# Reshaping a nanobody against an ABM domain

The target is a small protein containing an ABM domain. Its site spans a helical face and the neighboring beta strands, offering hydrophobic patches, charged side chains and exposed backbone. Every structure and outcome here comes from computation, not laboratory measurement.

Target sequence: MSVVRIVRFKADPADTEEMLVRRAAMVDVVRAKVPGLVEARLSRLEDGTWMDQWHYRTPEDAAAAVADADRHPEVRAAFALVTDPVGEMAEIVDVR

Starting nanobody: EVQLVESGGGLVQAGGSLRLSCVASGISKSRYALAWYRQPPGNERDWVATIIFGNAFAADSVKGRFTVSRDNAKNTLYLQMNSLEPEDTATYYCWDTFQFIWGQGTLVTVSS

Backbone model:
């Protein structure tokens, strides 16, 4: 069963370039530790809110990412530019 | 203002049990985001257990002894700790993985 970690958040528009740089570093360290991270897709909604979707192959892969996240300063640095994050976990039920 | 409040720590003899609670207050909406970590004296914080989409996961060092559970109606994460050993002595933290915030911690001391 595949799962997707979905987080909507805000960021200062002036920080966009730096946020993308920090996010890239965060994705790299997480994927290196958790090869089951299939895709990390960042979208911008029409109102400027960001939506980040991290697709894990299994719930175990997602748990491994949780277990390791605090050890990487890259993760903390990326979250430092994020405000009002709201998240949820979803199951991927069907792919065509 | 969002806060995570841990409770249930204390002094317990080896072989004993404790049940920890973490209550999220404020605007936290993430019932799948909370995880348990612990920090032994003089050491780094280590992951203990979490629930991902209804599936419980625990570190190898506590499997079979610790059970994580969630009460969604109370926005509360629990950690039932059985067969406690002196090496389980630590400050136990609740962590919201979506908001990247930590609670203040609750101390568990296991005496031999």
């Amino acid at each position: 069963m595949s799962v997707v970690r979905i987080v909507r958040f805000k960021a200062d528009p002036a920080d966009t370039e730096e946020m993308l740089v920090r996010r890239a570093a965060m994705v790299d360290v997480v994927r290196a530790k958790v090869p089951g991270l299939v895709e990390a897709r960042l979208s911008r909604l029409e109102d400027g809110t960001w939506m980040d979707q991290w697709h894990y192959r299994t719930p175990e892969d997602a748990a491994a990412a949780v277990a390791d996240a605090d050890r990487h300063p890259e993760v903390r640095a990326a979250f430092a530019l994020v405000t009002d994050p709201v998240g949820e976990m979803a199951e991927i039920v069907d792919v065509r | 203002e969002v806060q995570l409040v841990e409770s249930g720590g204390g002094l317990v003899q080896a072989g004993g049990s404790l049940r920890l609670s973490c209550v999220a207050s404020g605007i936290s909406k993430s019932r799948y985001a909370l995880a348990w970590y612990r920090q032994p004296p003089g050491n780094e914080r280590d992951w203990v257990a979490t629930i991902i989409f209804g599936n419980a996961f625990a570190a190898d060092s506590v499997k079979g002894r610790f059970t994580v559970s969630r009460d969604n109606a109370k926005n509360t994460l629990y950690l039932q700790m059985n067969s406690l050993e002196p090496e389980d002595t630590a400050t136990y933290y609740c962590w919201d993985t979506f908001q990247f915030i930590w609670g203040q911690g609750t101390l568990v001391t296991v005496s031999s």

Residues are numbered sequentially along each chain, not by an antibody scheme. Mutations are always in the nanobody, and target residues are identified as such. Each mutant is compared with its parent, the best design so far.

## Leucine in place of Ala33, isoleucine in place of Asn55

Problem: What does added hydrophobic surface in CDR1 and CDR2 do?

Solution: The mutant is a better predicted binder and becomes the parent. Leu33 reaches the target's Met89, which alanine does not, while Ile55 keeps the contact with target Pro59. Both partners are nonpolar, so burying more hydrophobic surface plausibly helps, though neither mutation is tested alone.

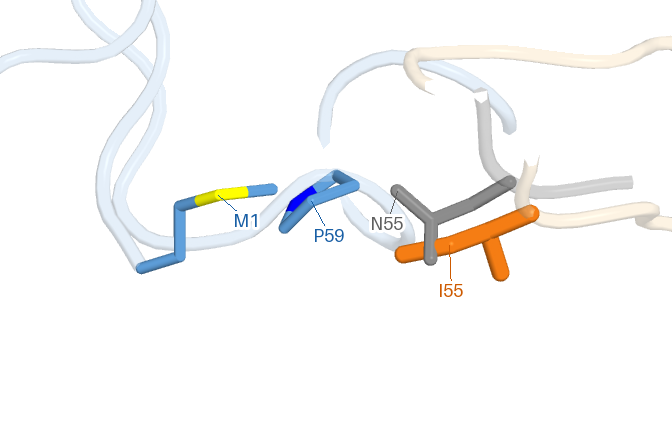
Isoleucine in place of Asn55 near target Met1 and Pro59, with the old side chain gray, the new orange and the target blue. Each close-up shows one of several predicted models, with close polar atoms joined by dashes; only those that persist from model to model count as bonds in the text.

## Proline in place of Ser30, aspartate in place of Phe98

Problem: How does a stiffer CDR1 fare alongside an acidic CDR3?

Solution: The modelled interface deteriorates. Asp98 forms a salt bridge with the target's Arg5 but gives up phenylalanine's contacts with target Val7, Glu88 and Met89. The binder's Thr97 also loses a hydrogen bond to that arginine. Position 30 makes no lasting contact either way.

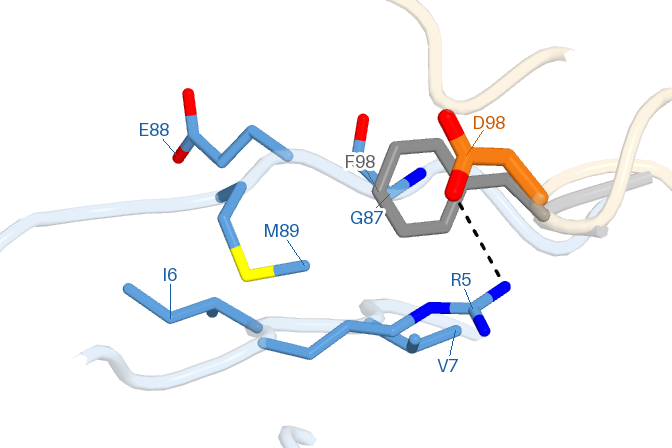
Aspartate in place of Phe98, with target Arg5, Val7 and Gly87 to Met89.

## Tyrosine in place of Ile52, aspartate in place of Phe98

Problem: What if that aspartate accompanies a bulkier CDR2?

Solution: The result is a large predicted loss. Tyr52 trades the target's Ala63 for Pro59 and Met89, and Asp98 pairs with target Arg5 and the Gly87 backbone. However, the binder's framework loses salt bridges to target Asp70 and Arg71, so local gains may come at a distant cost.

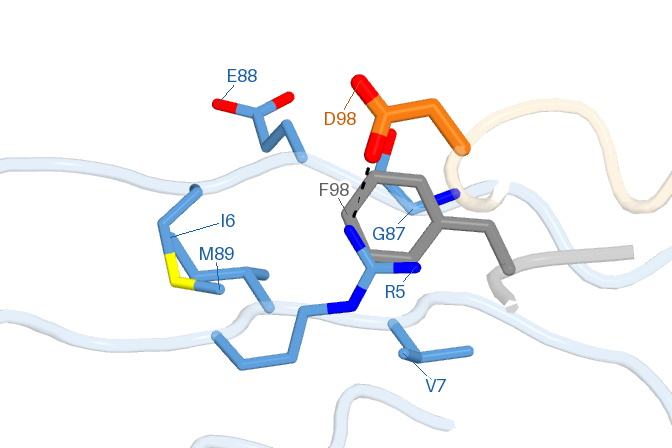
Aspartate in place of Phe98 among target Arg5, Val7, Gly87 and Glu88.

## Serine in place of Thr50, valine in place of Ile55

Problem: Does trimming two CDR2 side chains matter?

Solution: This is a much poorer predicted binder. Val55 no longer holds the target's Pro59, presumably for lack of reach. Ser50, like threonine, only grazes target Val66. These contacts hardly explain so large a drop.

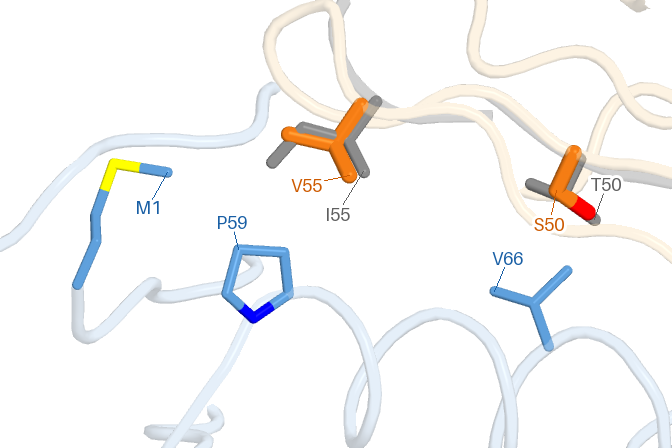
Valine in place of Ile55 and serine in place of Thr50, with target Pro59 and Val66.

## Asparagine in place of Phe57, isoleucine in place of Phe98

Problem: What follows when CDR2 and CDR3 each give up a ring?

Solution: The pair is predicted to be deleterious. Asn57 keeps the target's Glu60 and Ala63 but loses Pro59. Ile98 moves toward target Pro85 and Val86, leaving Arg5, Glu88 and Met89. The new contacts apparently fail to repay the old.

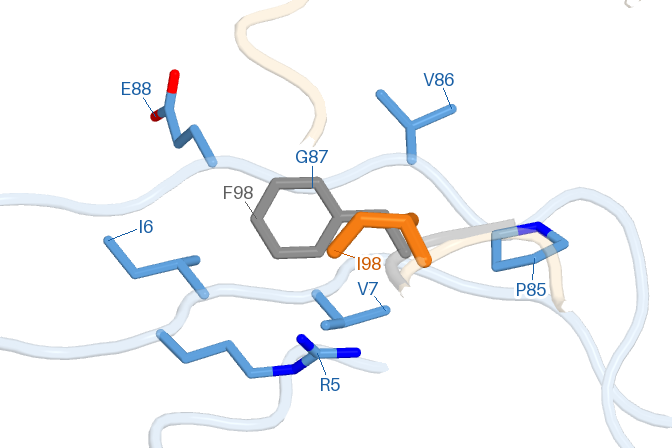
Isoleucine in place of Phe98, with target Arg5, Val7 and Pro85 to Glu88.

## Phenylalanine in place of Ile52, leucine in place of Phe57, aspartate in place of Thr97, tyrosine in place of Phe98

Problem: How does the model treat this remodelling of CDR2 and CDR3?

Solution: The modelled interface deteriorates sharply. The binder repositions, with Phe52 reaching the target's Pro59 and Met89 and Leu57 retaining only Ala63. Asp97 forms a salt bridge with target Arg5 but loses threonine's backbone hydrogen bond there and its contact with Val66. Tyr98 leaves the arginine for target Val86 and the Gly87 backbone. No single cause can be isolated.

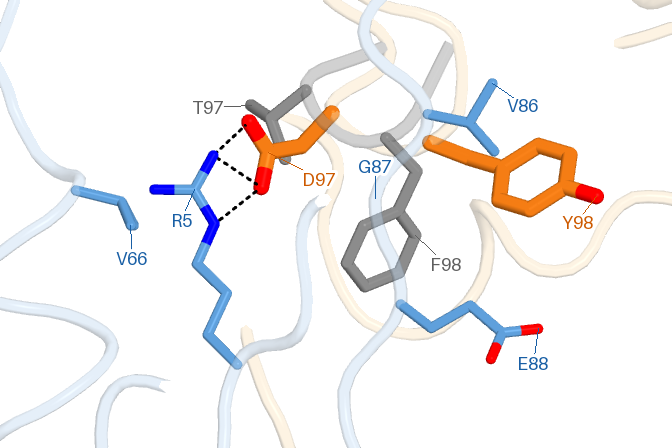
Tyrosine in place of Phe98 and aspartate in place of Thr97 near target Arg5, Val66 and Gly87, with the old binder overlaid on the new pose.

## Tyrosine in place of Leu33, tyrosine in place of Phe53, valine in place of Phe57, glutamate in place of Phe100

Problem: What comes of changing hydrophobic residues in all three CDRs?

Solution: The mutant is far less likely to bind, by the model, which cannot place it reliably. In the parent, these residues cover nonpolar target surface including Met89, Val3, Pro59 and Phe79. Glutamate seems ill suited to that phenylalanine's neighborhood, but there are no trustworthy new contacts to check.

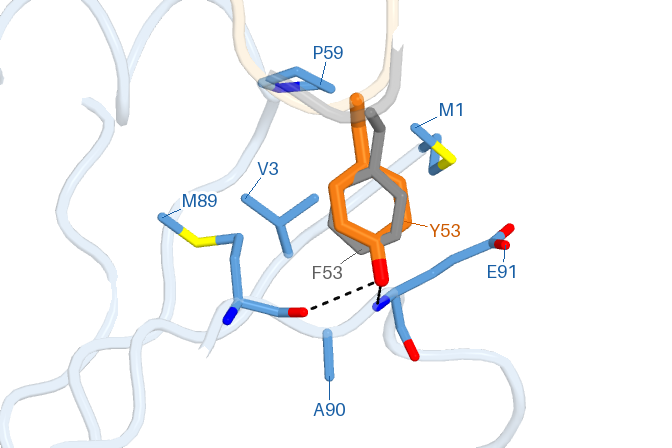
Tyrosine in place of Phe53, with target Met1, Val3 and Met89 to Glu91.

## Valine in place of Ile55, isoleucine in place of Phe100

Problem: How do smaller hydrophobic residues in CDR2 and CDR3 compare?

Solution: They bring a predicted loss. Val55 again falls short of the target's Pro59. Ile100 keeps target Phe79 but loses Val75 and Arg76, suggesting that size matters as well as hydrophobicity.

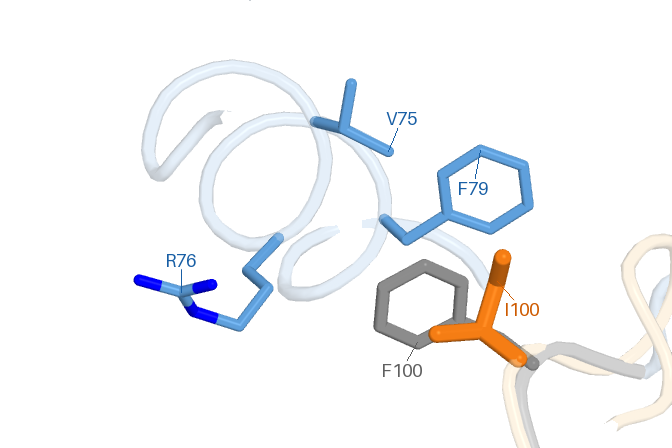
Isoleucine in place of Phe100, with target Val75, Arg76 and Phe79.

## Leucine in place of Ile55, histidine in place of Phe98

Problem: What do an isomer in CDR2 and a polar ring in CDR3 achieve?

Solution: They make a poorer predicted binder. Leu55 still touches the target's Pro59. His98 hydrogen-bonds to target Arg5 but loses Val7 and Met89, while the binder's Thr97 loses a hydrogen bond to the arginine. The new bond may merely replace an old one.

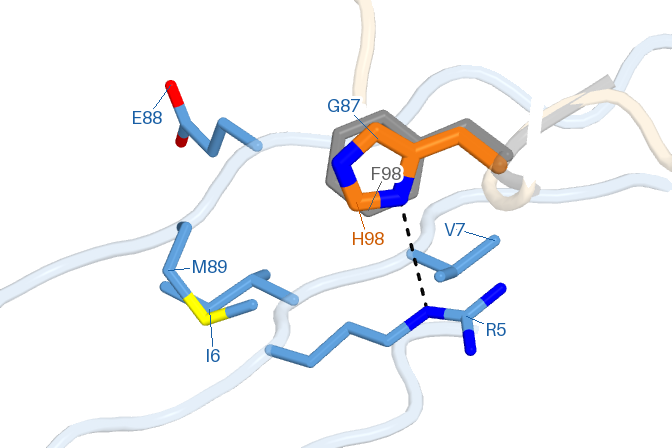
Histidine in place of Phe98, with target Arg5, Val7 and Gly87 to Met89.

## Tyrosine in place of Thr97, lysine in place of Phe98

Problem: What happens when CDR3's ring moves back a position and a positive charge follows it?

Solution: The modelled interface improves, and this mutant becomes the parent. Tyr97 preserves the backbone hydrogen bond to the target's Arg5 and the contact with Val66. Lys98 forms a salt bridge with target Glu88 and pairs backbone to backbone with Gly87. Meanwhile the binder's Phe100 picks up target Val7, perhaps compensating for the ring lost at 98.

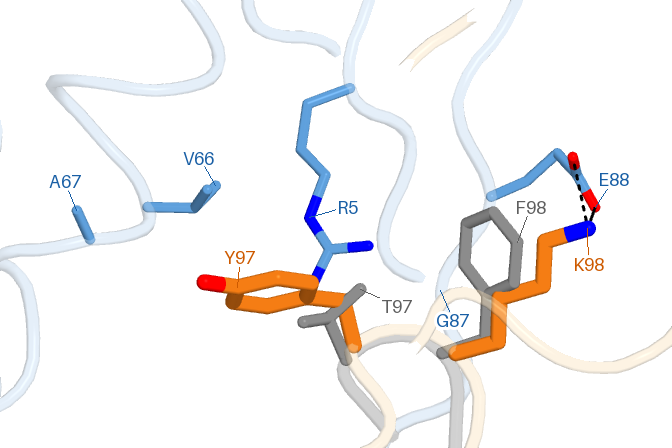
Lysine in place of Phe98 and tyrosine in place of Thr97 near target Arg5, Val66, Gly87 and Glu88, with the old binder overlaid on the new pose.

## Proline in place of Ser30, phenylalanine in place of Leu33, tyrosine in place of Ile52, asparagine in place of Tyr97

Problem: How does adding rings to CDR1 and CDR2 while removing one from CDR3 play out?

Solution: The combination is predicted to be strongly deleterious. Phe33 adds the target's Glu88 and Tyr52 adds Ala62, while Pro30 stays clear. Asn97 gains a hydrogen bond to target Arg5 but abandons Val66, and the binder's Ile55 loses target Pro59. Those lost nonpolar contacts may outweigh the additions.

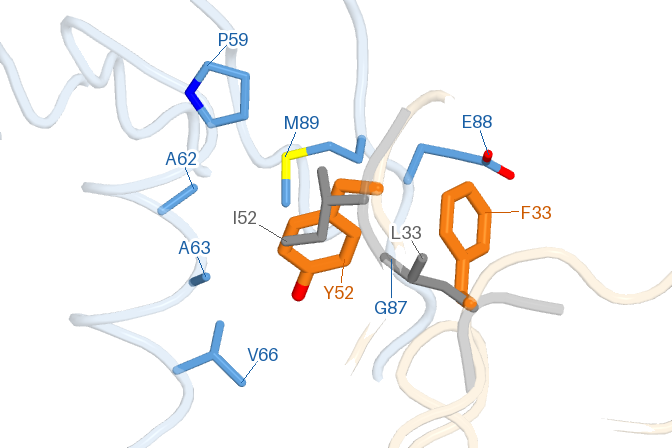
Tyrosine in place of Ile52 and phenylalanine in place of Leu33, with target Ala62, Ala63, Glu88 and Met89.

## Leucine in place of Phe57, serine in place of Lys98

Problem: What is the effect of shorter side chains in CDR2 and CDR3?

Solution: The mutant is less likely to bind, by the model. Leu57 keeps the target's Ala63 but loses Pro59 and Glu60. Ser98 hydrogen-bonds to the target's Gly87 backbone yet cannot replace the salt bridge to Glu88. Either loss could be responsible.

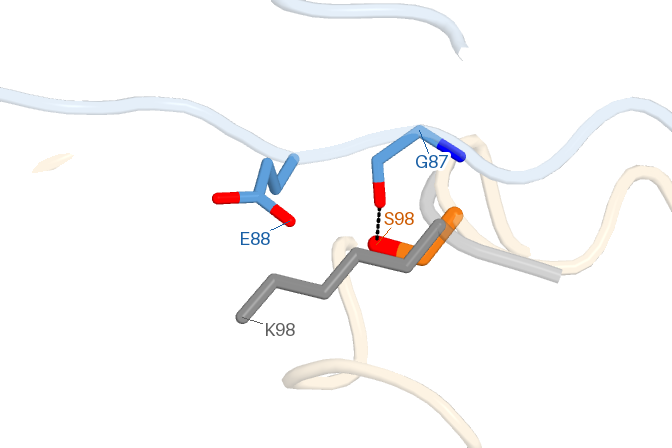
Serine in place of Lys98, beside target Gly87 and Glu88.

## Proline in place of Ser30, tyrosine in place of Ile52, aspartate in place of Lys98, arginine in place of Gln99

Problem: How do rearranged CDR3 charges fare with these CDR1 and CDR2 mutations?

Solution: The predicted loss is large. Asp98 switches the salt bridge from the target's Glu88 to Arg5. Tyr52 exchanges target Ala63 for Pro59, and the binder's Phe53 loses target Met89, hinting at crowding between neighboring rings. Pro30 makes no lasting contact, and Arg99, like glutamine, only brushes target Pro85.

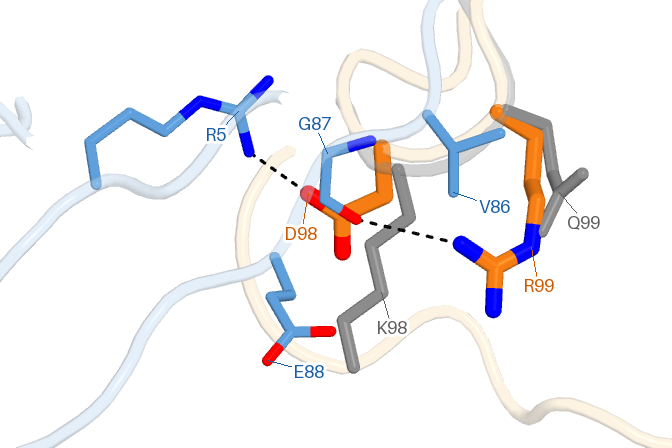
Aspartate in place of Lys98 and arginine in place of Gln99, with target Arg5 and Val86 to Glu88.

## Lysine in place of Tyr32, tyrosine in place of Ile52

Problem: What does a positive charge in CDR1 do together with a larger CDR2 residue?

Solution: The mutant is a far poorer predicted binder. Neither residue at 32 holds the target, and Tyr52 again leaves target Ala63 for Pro59. The binder settles differently: its framework Tyr37 moves its hydrogen bonding from the target's Val66 and Ala67 backbone to Ala63, and its Asp46 loses a salt bridge to target Arg71.

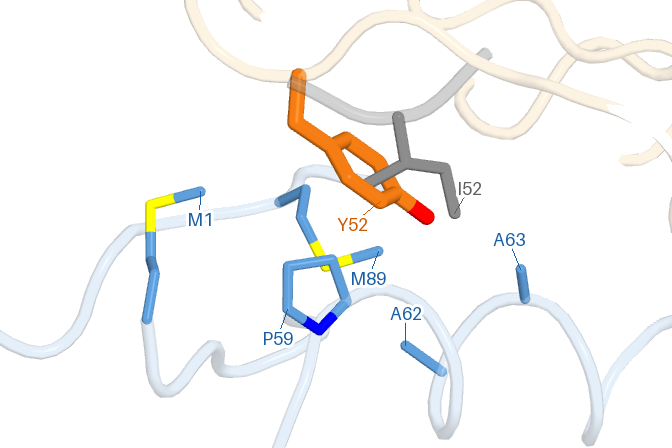
Tyrosine in place of Ile52, with target Pro59, Ala62, Ala63 and Met89.

## Lysine in place of Tyr32, threonine in place of Ala56

Problem: What if the same lysine accompanies a small CDR2 change?

Solution: The modelled interface deteriorates. Neither position touches the target consistently, before or after, though the binder's Tyr37 loses its hydrogen bond to the target's Ala67 backbone. Direct contacts offer little explanation, and altered loop shape is one possibility.

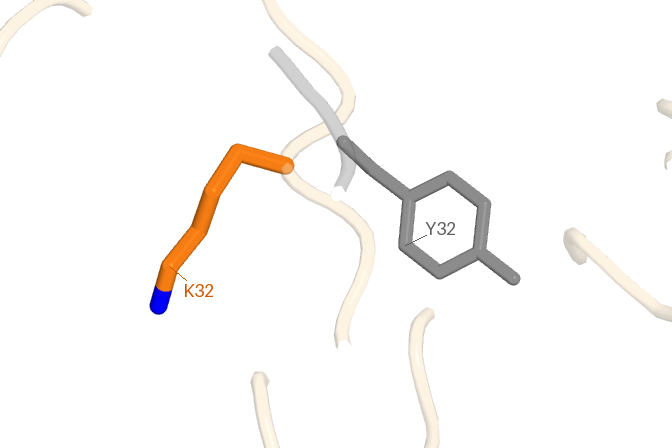
Lysine in place of Tyr32, with no target residue close enough to draw.

## Tyrosine in place of Ile52, lysine in place of Phe53, leucine in place of Phe57, aspartate in place of Lys98

Problem: What results from reworking CDR2 while reversing a CDR3 charge?

Solution: This is a predicted gain, and the mutations are kept. The binder shifts, with Tyr52 against the target's Pro59 and Met89 and Leu57 on Ala63 and Ala64. Asp98 bridges to target Arg5 and keeps the Gly87 backbone pairing. Lys53 gives up all of phenylalanine's contacts, but the binder's Leu33 gains target Arg5 and Val66, and its Tyr37 hydrogen-bonds to target Asp70. Every earlier mutant with an aromatic residue at 52 has one at 53 too, so removing that ring may make room, although nothing isolates this effect.

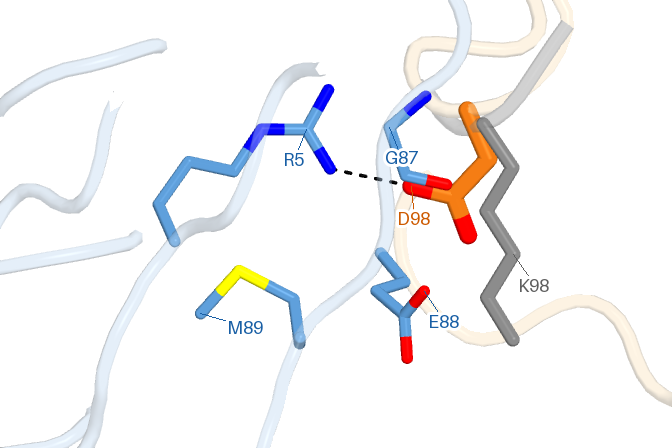
Aspartate in place of Lys98, with target Arg5 and Gly87 to Met89.

## What the predictions favor

That last mutant is the best overall, a far better predicted binder than the starting nanobody, with a confidently modelled interface. It carries Leu33, Tyr52, Lys53, Ile55, Leu57, Tyr97 and Asp98.

Final sequence: EVQLVESGGGLVQAGGSLRLSCVASGISKSRYLLAWYRQPPGNERDWVATIYKGIALAADSVKGRFTVSRDNAKNTLYLQMNSLEPEDTATYYCWDYDQFIWGQGTLVTVSS

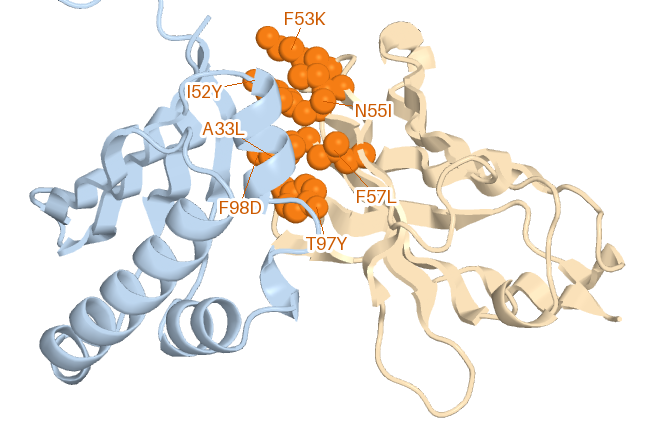
The whole final complex, with the target pale blue, the binder pale orange and side chains that differ from the start as orange spheres.

The predictions favor hydrophobic coverage of the target's helical face and Met89. Binder Leu33 and Tyr52 share that methionine, Ile55 reaches target Pro59, Leu57 lies over target Ala63 and Ala64, and framework Trp47 covers target Ala67. A large nonpolar ring at binder position 100 suits the patch around target Val7 and Phe79.

Along the strands, they favor backbone hydrogen bonds from binder positions 97 and 98 to target Arg5 and Gly87. Tyrosine at 97 also covers target Val66. With that tyrosine present, 98 can carry either charge, lysine pairing with target Glu88 or aspartate with Arg5, though a salt bridge alone guarantees no predicted gain.

The mutants to avoid, by these predictions, shorten 55 to valine, shrink or charge 100, put small polar residues at 97, or set rings at both 52 and 53. Proline at 30 and lysine at 32 also appear only in poorer predicted binders. Each warning rests on combined mutations, and because Tyr52, Leu57 and Asp98 all appear in predicted losses as well as in the best design, a side chain is best judged together with its neighbors.